# Fitting a nanobody to a patch of rings and charges

An exposed aromatic ring offers a binder something to bury, but an acid or a backbone edge beside it needs a polar partner once water is pushed away. This site on a transcriptional regulator presents all three, spread over strands and loops next to a helix. Every structure and outcome here is computed rather than measured, with each design judged at its modelled interface.

Target sequence, possibly one domain of the protein: MNSHIRYKGYEVAPAAQQLPNGLFAANLTIEKTSANHGQAYSFDALDYFFDEEHALAYAFRWGRMWIDNHQ

Starting nanobody: EVQLVESGGRLVRTGGSLRLSCAASGFTSRPYIMGWFRQAPGKEREVVAAIRWSSGRTWHADFVKGRFTISRDNAKNTVYLQMNSLKPEDTAVYYCAADSPDGGFFRGKARYWGQGTQVTVSS

Co-folded model of the target and the binder:
């Protein structure tokens, strides 16, 4: 598990899915790292980008904002 | 100041062709992304095509199905939209747009917009 980034008690796992149309979809998984089992959230196709790195950065930024709003 | 100026919109018959142009000025460096949107009366603005400036990689919405082609002039900050096999459903104001530093280009969150050019396709 080498692409997870910790933020305020969550594991944030951004991903960039390469699509047949040549874009990358920004995807995200968020898991609470405490003892609360089953608190995993999956977000698909948050946004689209030509560049893989832009999709990853967006997903991570979006994930931090989501966590801040669910405290 | 960044300015985007569209031109080329006019009345054409169903099945006809039309080429739109968008001249960009005022960028201190080349834009990252440029593209075309359209808005028909009573509808939400929708993305039509986009180009990644540095690579020239393009994307087109499914509803234009190879009928429209975005391109650029390597010598100028100018993008084009070649529209073939036009249908009445293509009637709209077409907008040129550039850059989205916070994402959302394909959702209509572009930083710079032109004022639009009207395309009308008659039966």
């Amino acid at each position: 598990m080498n692409s997870h980034i910790r933020y305020k008690g969550y594991e944030v796992a951004p991903a960039a899915q390469q699509l047949p149309n040549g874009l990358f979809a920004a995807n995200l998984t968020i898991e609470k790292t405490s003892a609360n089992h089953g608190q995993a959230y999956s977000f698909d196709a948050l946004d689209y980008f030509f560049d893989e790195e832009h999709a990853l950065a967006y997903a991570f930024r979006w994930g931090r904002m989501w966590i801040d709003n669910h405290q | 100041e960044v300015q985007l100026v569209e031109s080329g919109g006019r009345l054409v018959r169903t099945g006809g062709s039309l080429r739109l142009s968008c001249a960009a000025s005022g960028f201190t460096s080349r834009p990252y992304i440029m593209g075309w949107f359209r808005q028909a009366p009573g509808k939400e603005r929708e993305v039509v095509a986009a180009i990644r400036w540095s690579s020239g990689r393009t994307w087109h919405a499914d509803f234009v199905k190879g009928r429209f082609t975005i391109s650029r002039d390597n010598a100028k900050n100018t993008v084009y939209l070649q529209m073939n096999s036009l249908k009445p459903e293509d009637t709209a104001v077409y907008y040129c747009a550039a850059d989205s530093p916070d994402g959302g280009f394909f959702r209509g969150k572009a930083r710079y917009w032109g004022q639009g050019t009207q395309v009308t396709v008659s039966s």

Numbering runs sequentially along each chain, not by an antibody scheme. All three of the nanobody's binding loops, CDR1 to CDR3, take part. Its Ile33, Ala50, Arg52, Arg57, Trp59 and Phe106 surround target Phe50, while its Arg52 and Arg107 form salt bridges with target Asp51 and Asp47, respectively. Each step mutates the parent, meaning the best design so far.

## 1. What does I51V/W59L/D102W/G104Y do?

It is predicted to destabilize the complex severely. In the parent, Trp59 of CDR2 lies against target Asn21, Leu23 and Phe50, a span that leucine may struggle to cover. The variant has no reliable pose, however, and any of the four mutations could be responsible.

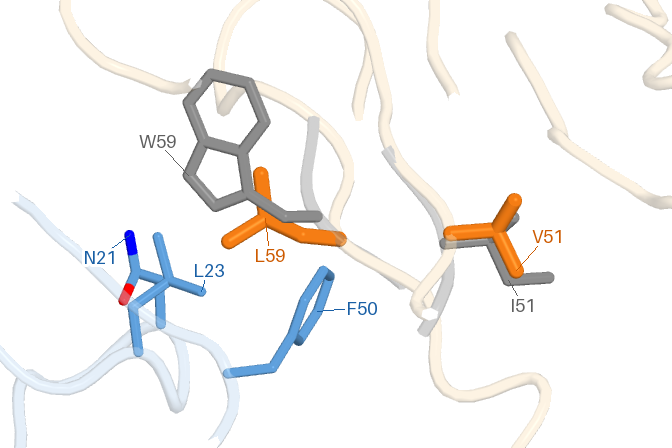
W59L and I51V, with old side chains in gray and new ones in orange, near target Asn21, Leu23 and Phe50 in blue. Only one of the repeated predictions is pictured each time, with dashes for its possible hydrogen bonds; the text follows the consensus of the predictions, so the two can differ.

## 2. Does R57S change anything?

Predicted binding is essentially unchanged, and the parent stays. Serine at this CDR2 position rests against target Phe50 as arginine does, suggesting that the contact needs no positive charge.

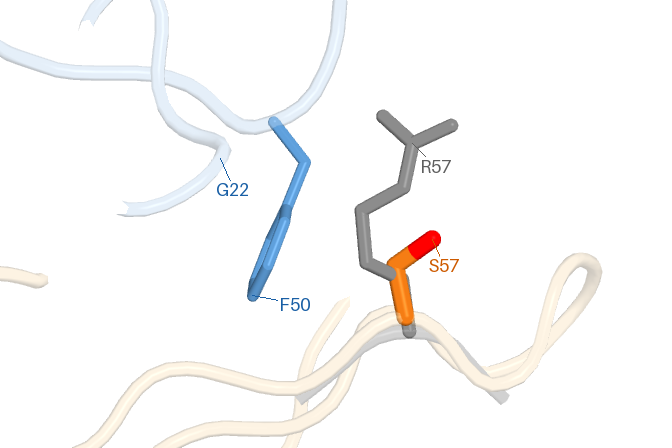
R57S beside target Gly22 and Phe50.

## 3. What comes of a longer acid, D102E?

The complex is predicted to be about as stable as before, so the mutation is not kept. Asp102 in CDR3 only grazes target Tyr58. Glutamate also reaches target Arg61, but only faintly, despite their opposite charges.

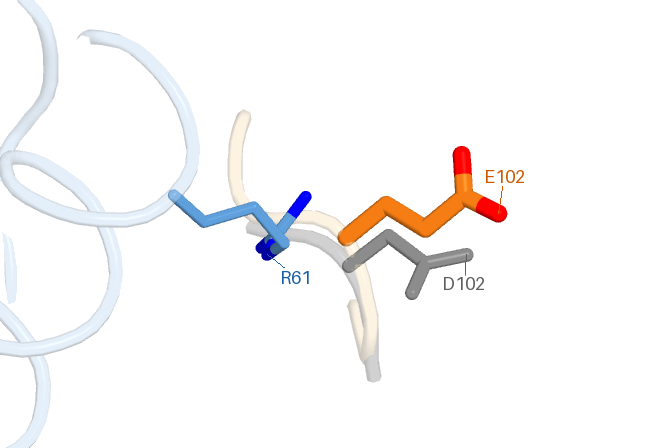
D102E with target Arg61.

## 4. How about a ring there, D102Y?

This leaves predicted binding level with the parent, which is retained. Tyrosine could in principle stack on target Tyr58, but it merely skims that ring, as aspartate does.

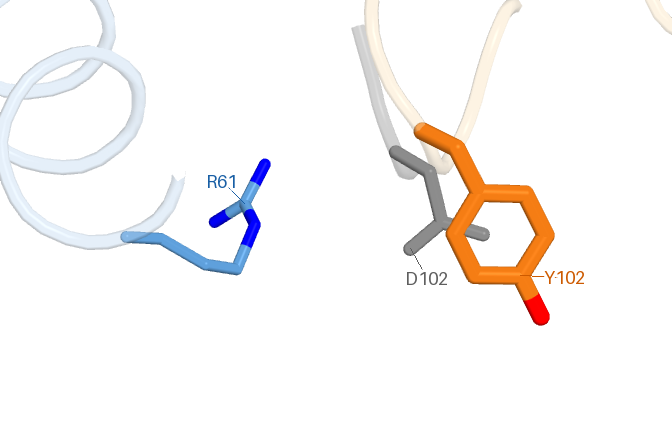
D102Y shown with target Arg61.

## 5. How does R57T/D102S/G103L/R107N fare?

The set is predicted to impair binding. Neutral asparagine cannot reproduce the salt bridge from nanobody Arg107 to target Asp47, and leucine adds bulk where Gly103 sits near target Asp47, Phe49 and Tyr58. Either might matter, but the variant's placement is too uncertain to tell.

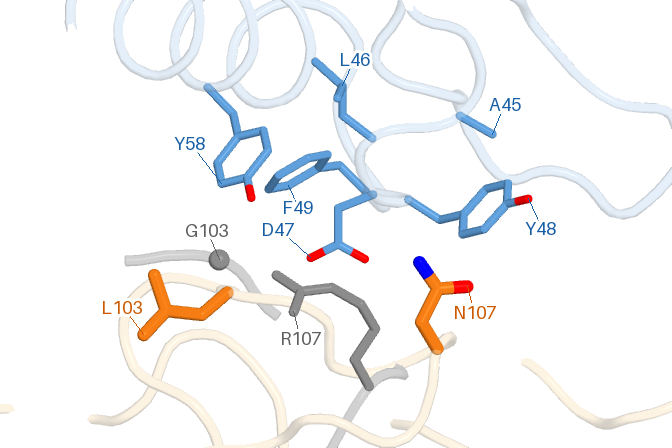
R107N and G103L near target Asp47, Phe49 and Tyr58.

## 6. What follows from I33V/T58V/D102E/G103T?

Together they are predicted to stabilize the complex, and this becomes the parent. Nanobody Glu102 now leans on target Arg61, Pro101 meets target His54, and Tyr32 gains a hydrogen bond to target Asp51. Target Asp47 loses its bond to the Gly104 backbone and its salt bridge to Arg107, but gains a bond to the backbone of nanobody Phe106.

Val33 has less contact with target Phe50 than isoleucine had, and the new Val58 and Thr103 stay peripheral. Since D102E alone is neutral, the gain may come from CDR3 settling differently with the whole combination.

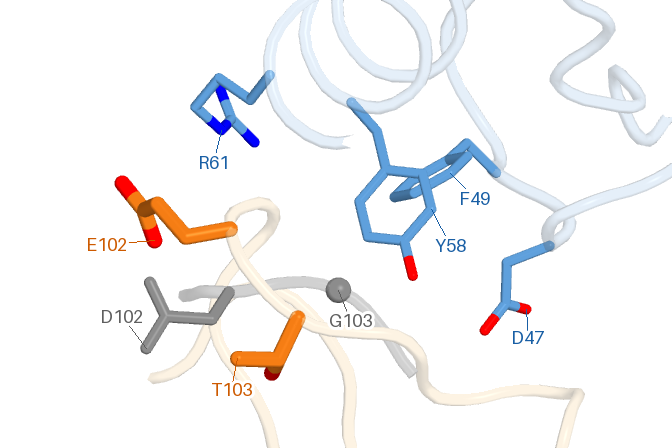
D102E and G103T with target Asp47, Phe49, Tyr58 and Arg61.

## 7. Where does R57Y/F105E/F106L/R107F lead?

It is predicted to impair binding greatly. The parent's residues 105 to 107 all hydrogen-bond to target Asp47 through their backbone, and Phe106 nestles against target Leu23, Tyr48 and Phe50. Rewriting this stretch may unseat it, though no dependable pose emerges to confirm that.

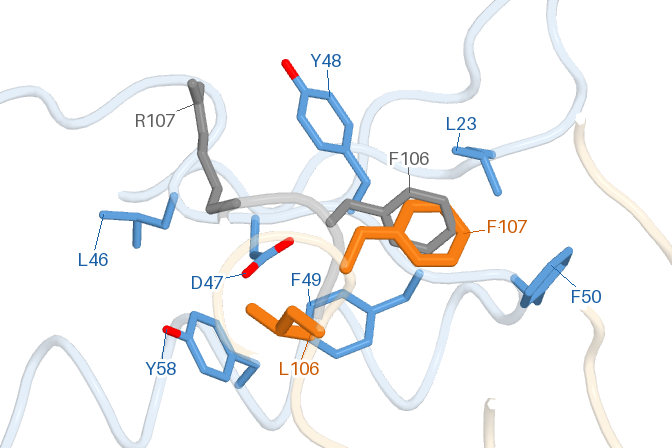
R107F and F106L, laid onto the parent's pose, by target Leu23, Asp47, Tyr48 and Phe50.

## 8. What is the effect of Y32Q/R52Y/W59H/R107M?

A large destabilization is predicted. These mutations touch all three loops, removing the Arg52 charge that pairs with target Asp51 and shrinking the Trp59 ring that covers target Leu23 and Phe50. The variant cannot be placed with confidence, and the individual costs are unknown.

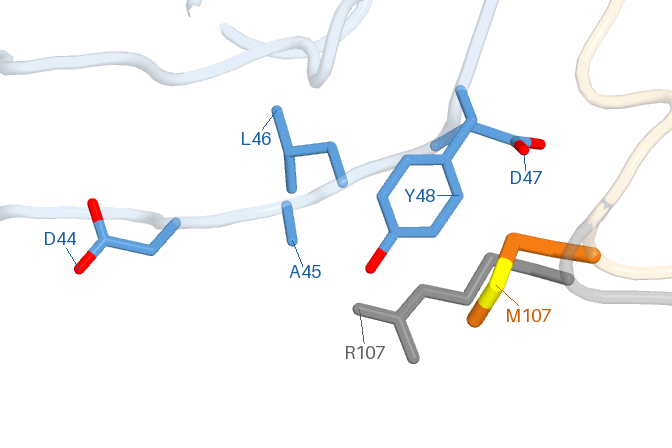
R107M alongside target Asp44 through Tyr48.

## 9. How does R57S/D99G/T103S/F105L compare?

This combination is predicted to destabilize the complex. Ser57 still touches target Phe50 but lacks arginine's hydrogen bond to its backbone, and Ser103 loses threonine's light contacts. Leu105 keeps the backbone bond to target Asp47, Gly99 makes no lasting contact, and Val33 gains packing on target Phe50. Small losses may add up here.

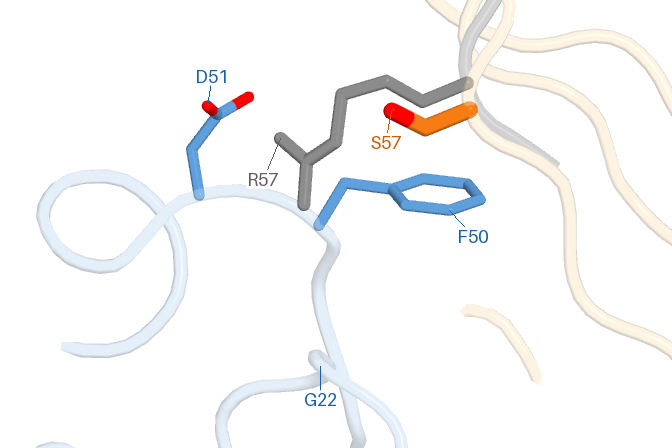
R57S near target Gly22, Phe50 and Asp51.

## 10. What happens with I51V/T103S/F106Y/R107H?

These are predicted to impair binding sharply. Nanobody Tyr106 keeps its contact with target Tyr48 but loses Leu23 and Phe50, perhaps because a hydroxyl suits that greasy spot poorly. His107 bonds to the target backbone at Leu46 instead of Ala45, and Glu102 slips off target Arg61, so the blame may be shared.

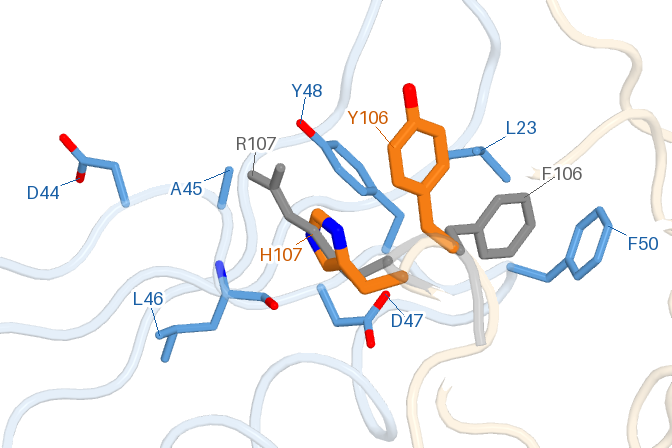
R107H and F106Y among target Leu23, Ala45, Leu46, Asp47, Tyr48 and Phe50.

## 11. What does V33I/V58I/G104Y/F106M bring?

The set is predicted to destabilize the complex heavily. Tyrosine puts a large ring where Gly104 lies close to target Asp47 and Tyr58, while methionine removes the flat face of nanobody Phe106. Crowding and lost packing are both plausible, but there is no trustworthy pose to inspect.

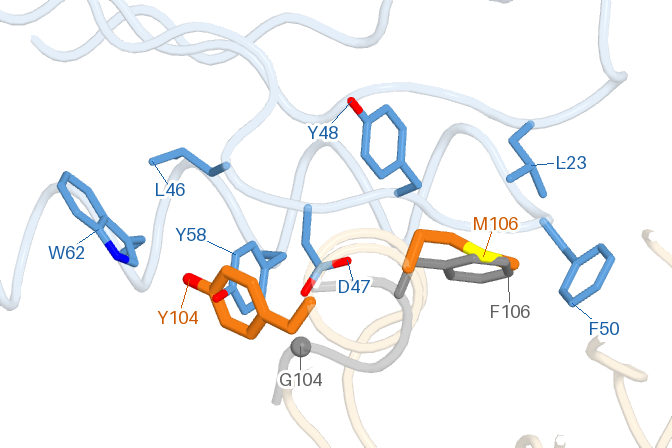
F106M and G104Y, overlaid on the parent's pose, near target Leu23, Asp47, Phe50 and Tyr58.

## 12. What if CDR1 carries Y32T?

The mutation is predicted to improve binding and is carried forward. Tyr32 contacts target Phe49 and His54 and hydrogen-bonds to Asp51, His54 and the Phe50 backbone, whereas threonine just brushes His54. Nanobody Val33 gains packing on target Phe50, while Glu102 loses its packing on target Arg61. These contacts do not readily explain the gain.

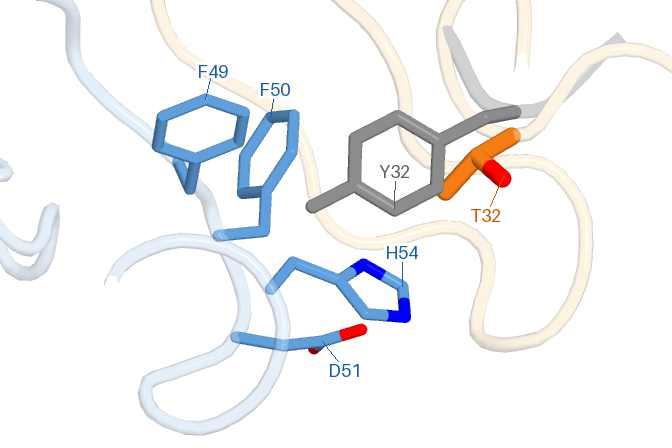
Y32T beside target Phe49, Phe50, Asp51 and His54.

## 13. How does the complex respond to P101W?

Tryptophan is predicted to destabilize it markedly. The backbone of Pro101 in CDR3 bonds to target Arg61, but Trp101 finds no consistent partner. The nanobody shifts, gaining contacts that include an Arg57 salt bridge to target Asp51, but losing Val33's packing on target Phe50 and Phe106's backbone bond to target Asp47.

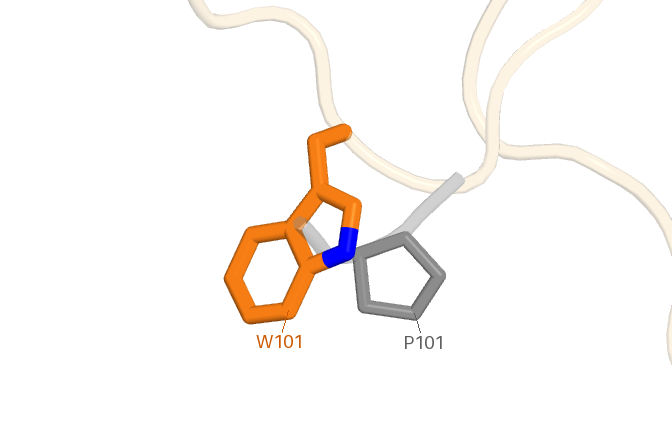
P101W, with the parent laid onto the new pose and no target residue close enough to draw.

## 14. What difference does F105E make?

It is predicted to impair binding severely. Phe105 bonds to target Asp47 through its backbone, which glutamate could also do, yet the variant has no convincing pose. A new negative charge may be repelled by that aspartate, or the lost ring may have supported CDR3's shape.

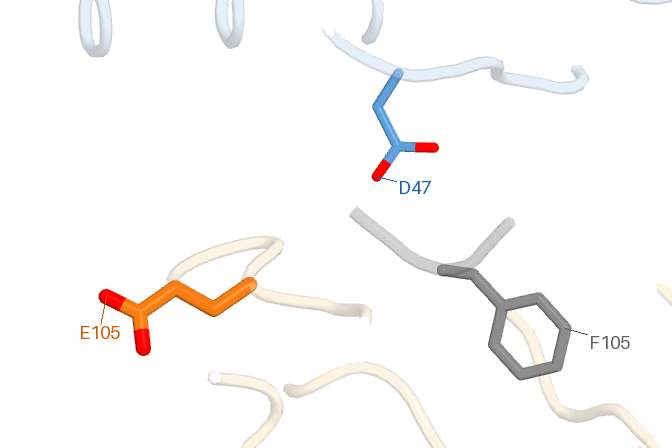
F105E, placed on the parent's pose, with target Asp47.

## 15. How does V33A/R57G/E102N/G104S turn out?

The four are predicted to destabilize the complex greatly. Two trim side chains that cover target Phe50, including Arg57, which also bonds to the target backbone at Gly22 and Phe50. Serine adds a side chain at Gly104. With the variant's pose unresolved, these remain candidate causes.

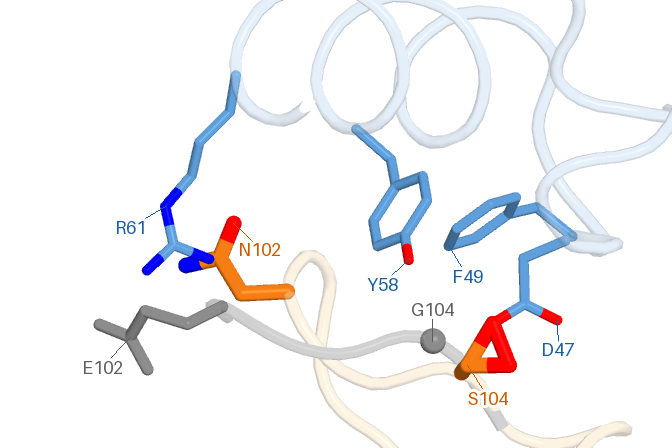
G104S and E102N near target Asp47, Phe49, Tyr58 and Arg61.

## 16. What results from R30D/T32D/D99G/P101W?

This set is predicted to improve binding and becomes the parent. Trp101 now lies along the target helix, against His54, Ala57, Tyr58 and Arg61, a surface well suited to a broad ring. Nanobody Asp32 also meets target His54, while Asp30 and Gly99 have no regular target contact.

P101W alone has the opposite predicted effect, so its companions matter. Gly99 might let the loop turn the ring toward the helix, but no variant isolates that idea.

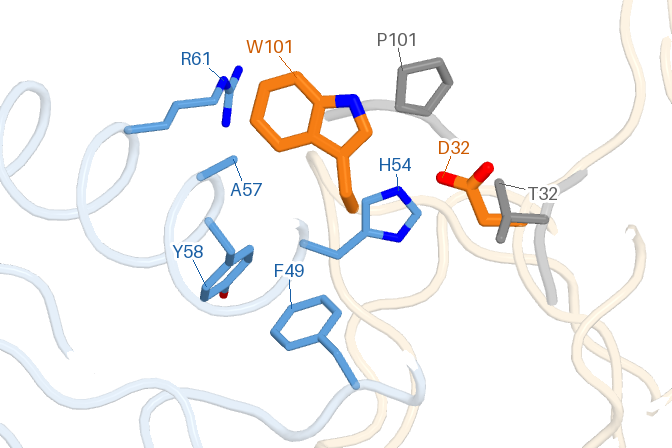
P101W and T32D, with the parent laid onto the new pose, by target His54, Ala57, Tyr58 and Arg61.

## 17. What does G104V do?

Valine is predicted to impair binding drastically. Gly104 sits in light contact with target Asp47, Phe49 and Tyr58, and the variant yields no credible pose. The position may lack room for a side chain or need glycine's backbone freedom, either of which fits the earlier sets containing tyrosine or serine here.

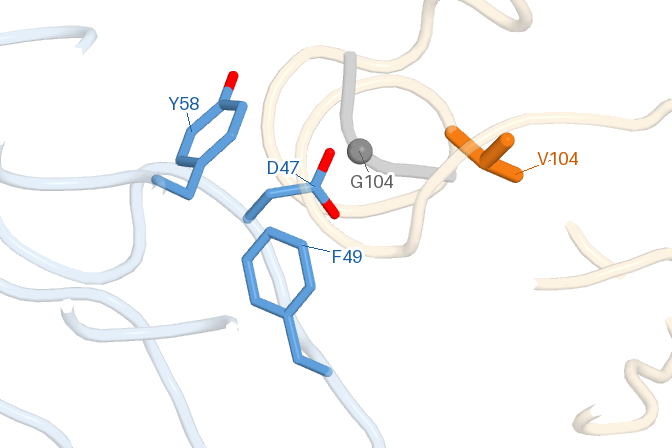
G104V, superposed on the parent's pose, among target Asp47, Phe49 and Tyr58.

## 18. What comes of S100E/E102R/G104S/F105L?

These CDR3 mutations are predicted to destabilize the complex by a wide margin. Arginine puts a positive charge where Glu102 rests on the likewise positive target Arg61, and nanobody Gly104 again gains a side chain. Both explanations are tentative because the pose is uncertain.

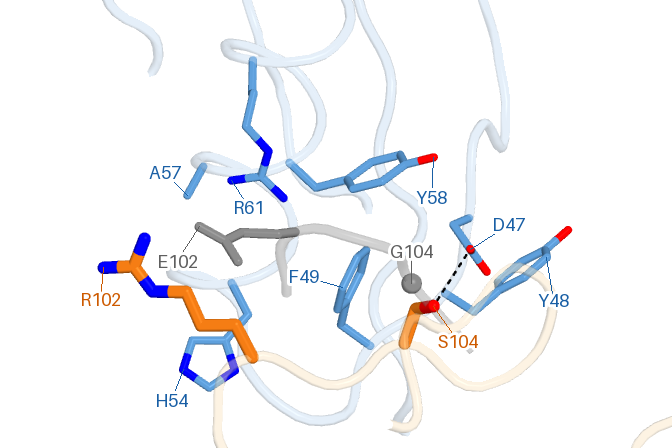
G104S and E102R with target Asp47, Phe49, Tyr58 and Arg61.

## What does this target want from a binder?

The best design comes from step 16 and is predicted to bind far better than the start, with moderate confidence in its modelled interface. Overall it carries R30D/Y32D/I33V/T58V/D99G/P101W/D102E/G103T.

Final sequence: EVQLVESGGRLVRTGGSLRLSCAASGFTSDPDVMGWFRQAPGKEREVVAAIRWSSGRVWHADFVKGRFTISRDNAKNTVYLQMNSLKPEDTAVYYCAAGSWETGFFRGKARYWGQGTQVTVSS

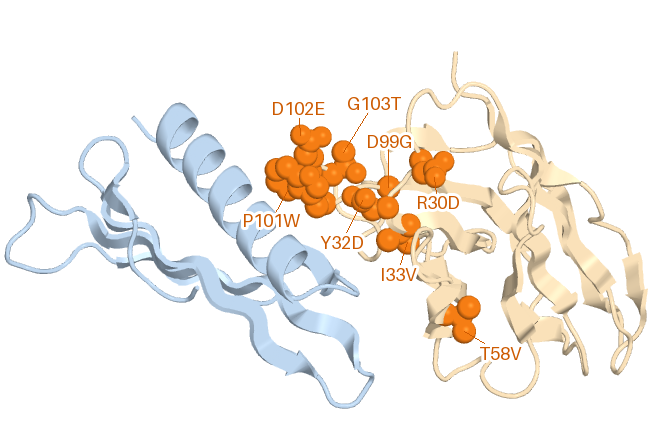
The final complex, with the target in pale blue, the nanobody in pale orange and side chains that differ from the start as orange spheres.

The predictions favor enclosing target Phe50 with the nanobody's aromatic Trp59 and Phe106, compact Val33 and Ala50, and long Arg52 and Arg57, with Arg52 also pairing with target Asp51. They favor meeting target Asp47 with the backbone of nanobody residues 105 to 107, with no need for the original salt bridge. Along the target helix, they favor Trp101 in the company of Asp30, Asp32 and Gly99, with Glu102 against target Arg61. At nanobody position 32, small threonine is preferred to tyrosine despite making fewer contacts.

The clearest things to avoid, by these predictions, are a side chain at nanobody position 104, an acid at 105, and Trp101 introduced alone. Every set replacing Trp59, Phe106 or Arg107 is also predicted to impair binding, so keeping them is prudent, although none is tested in isolation.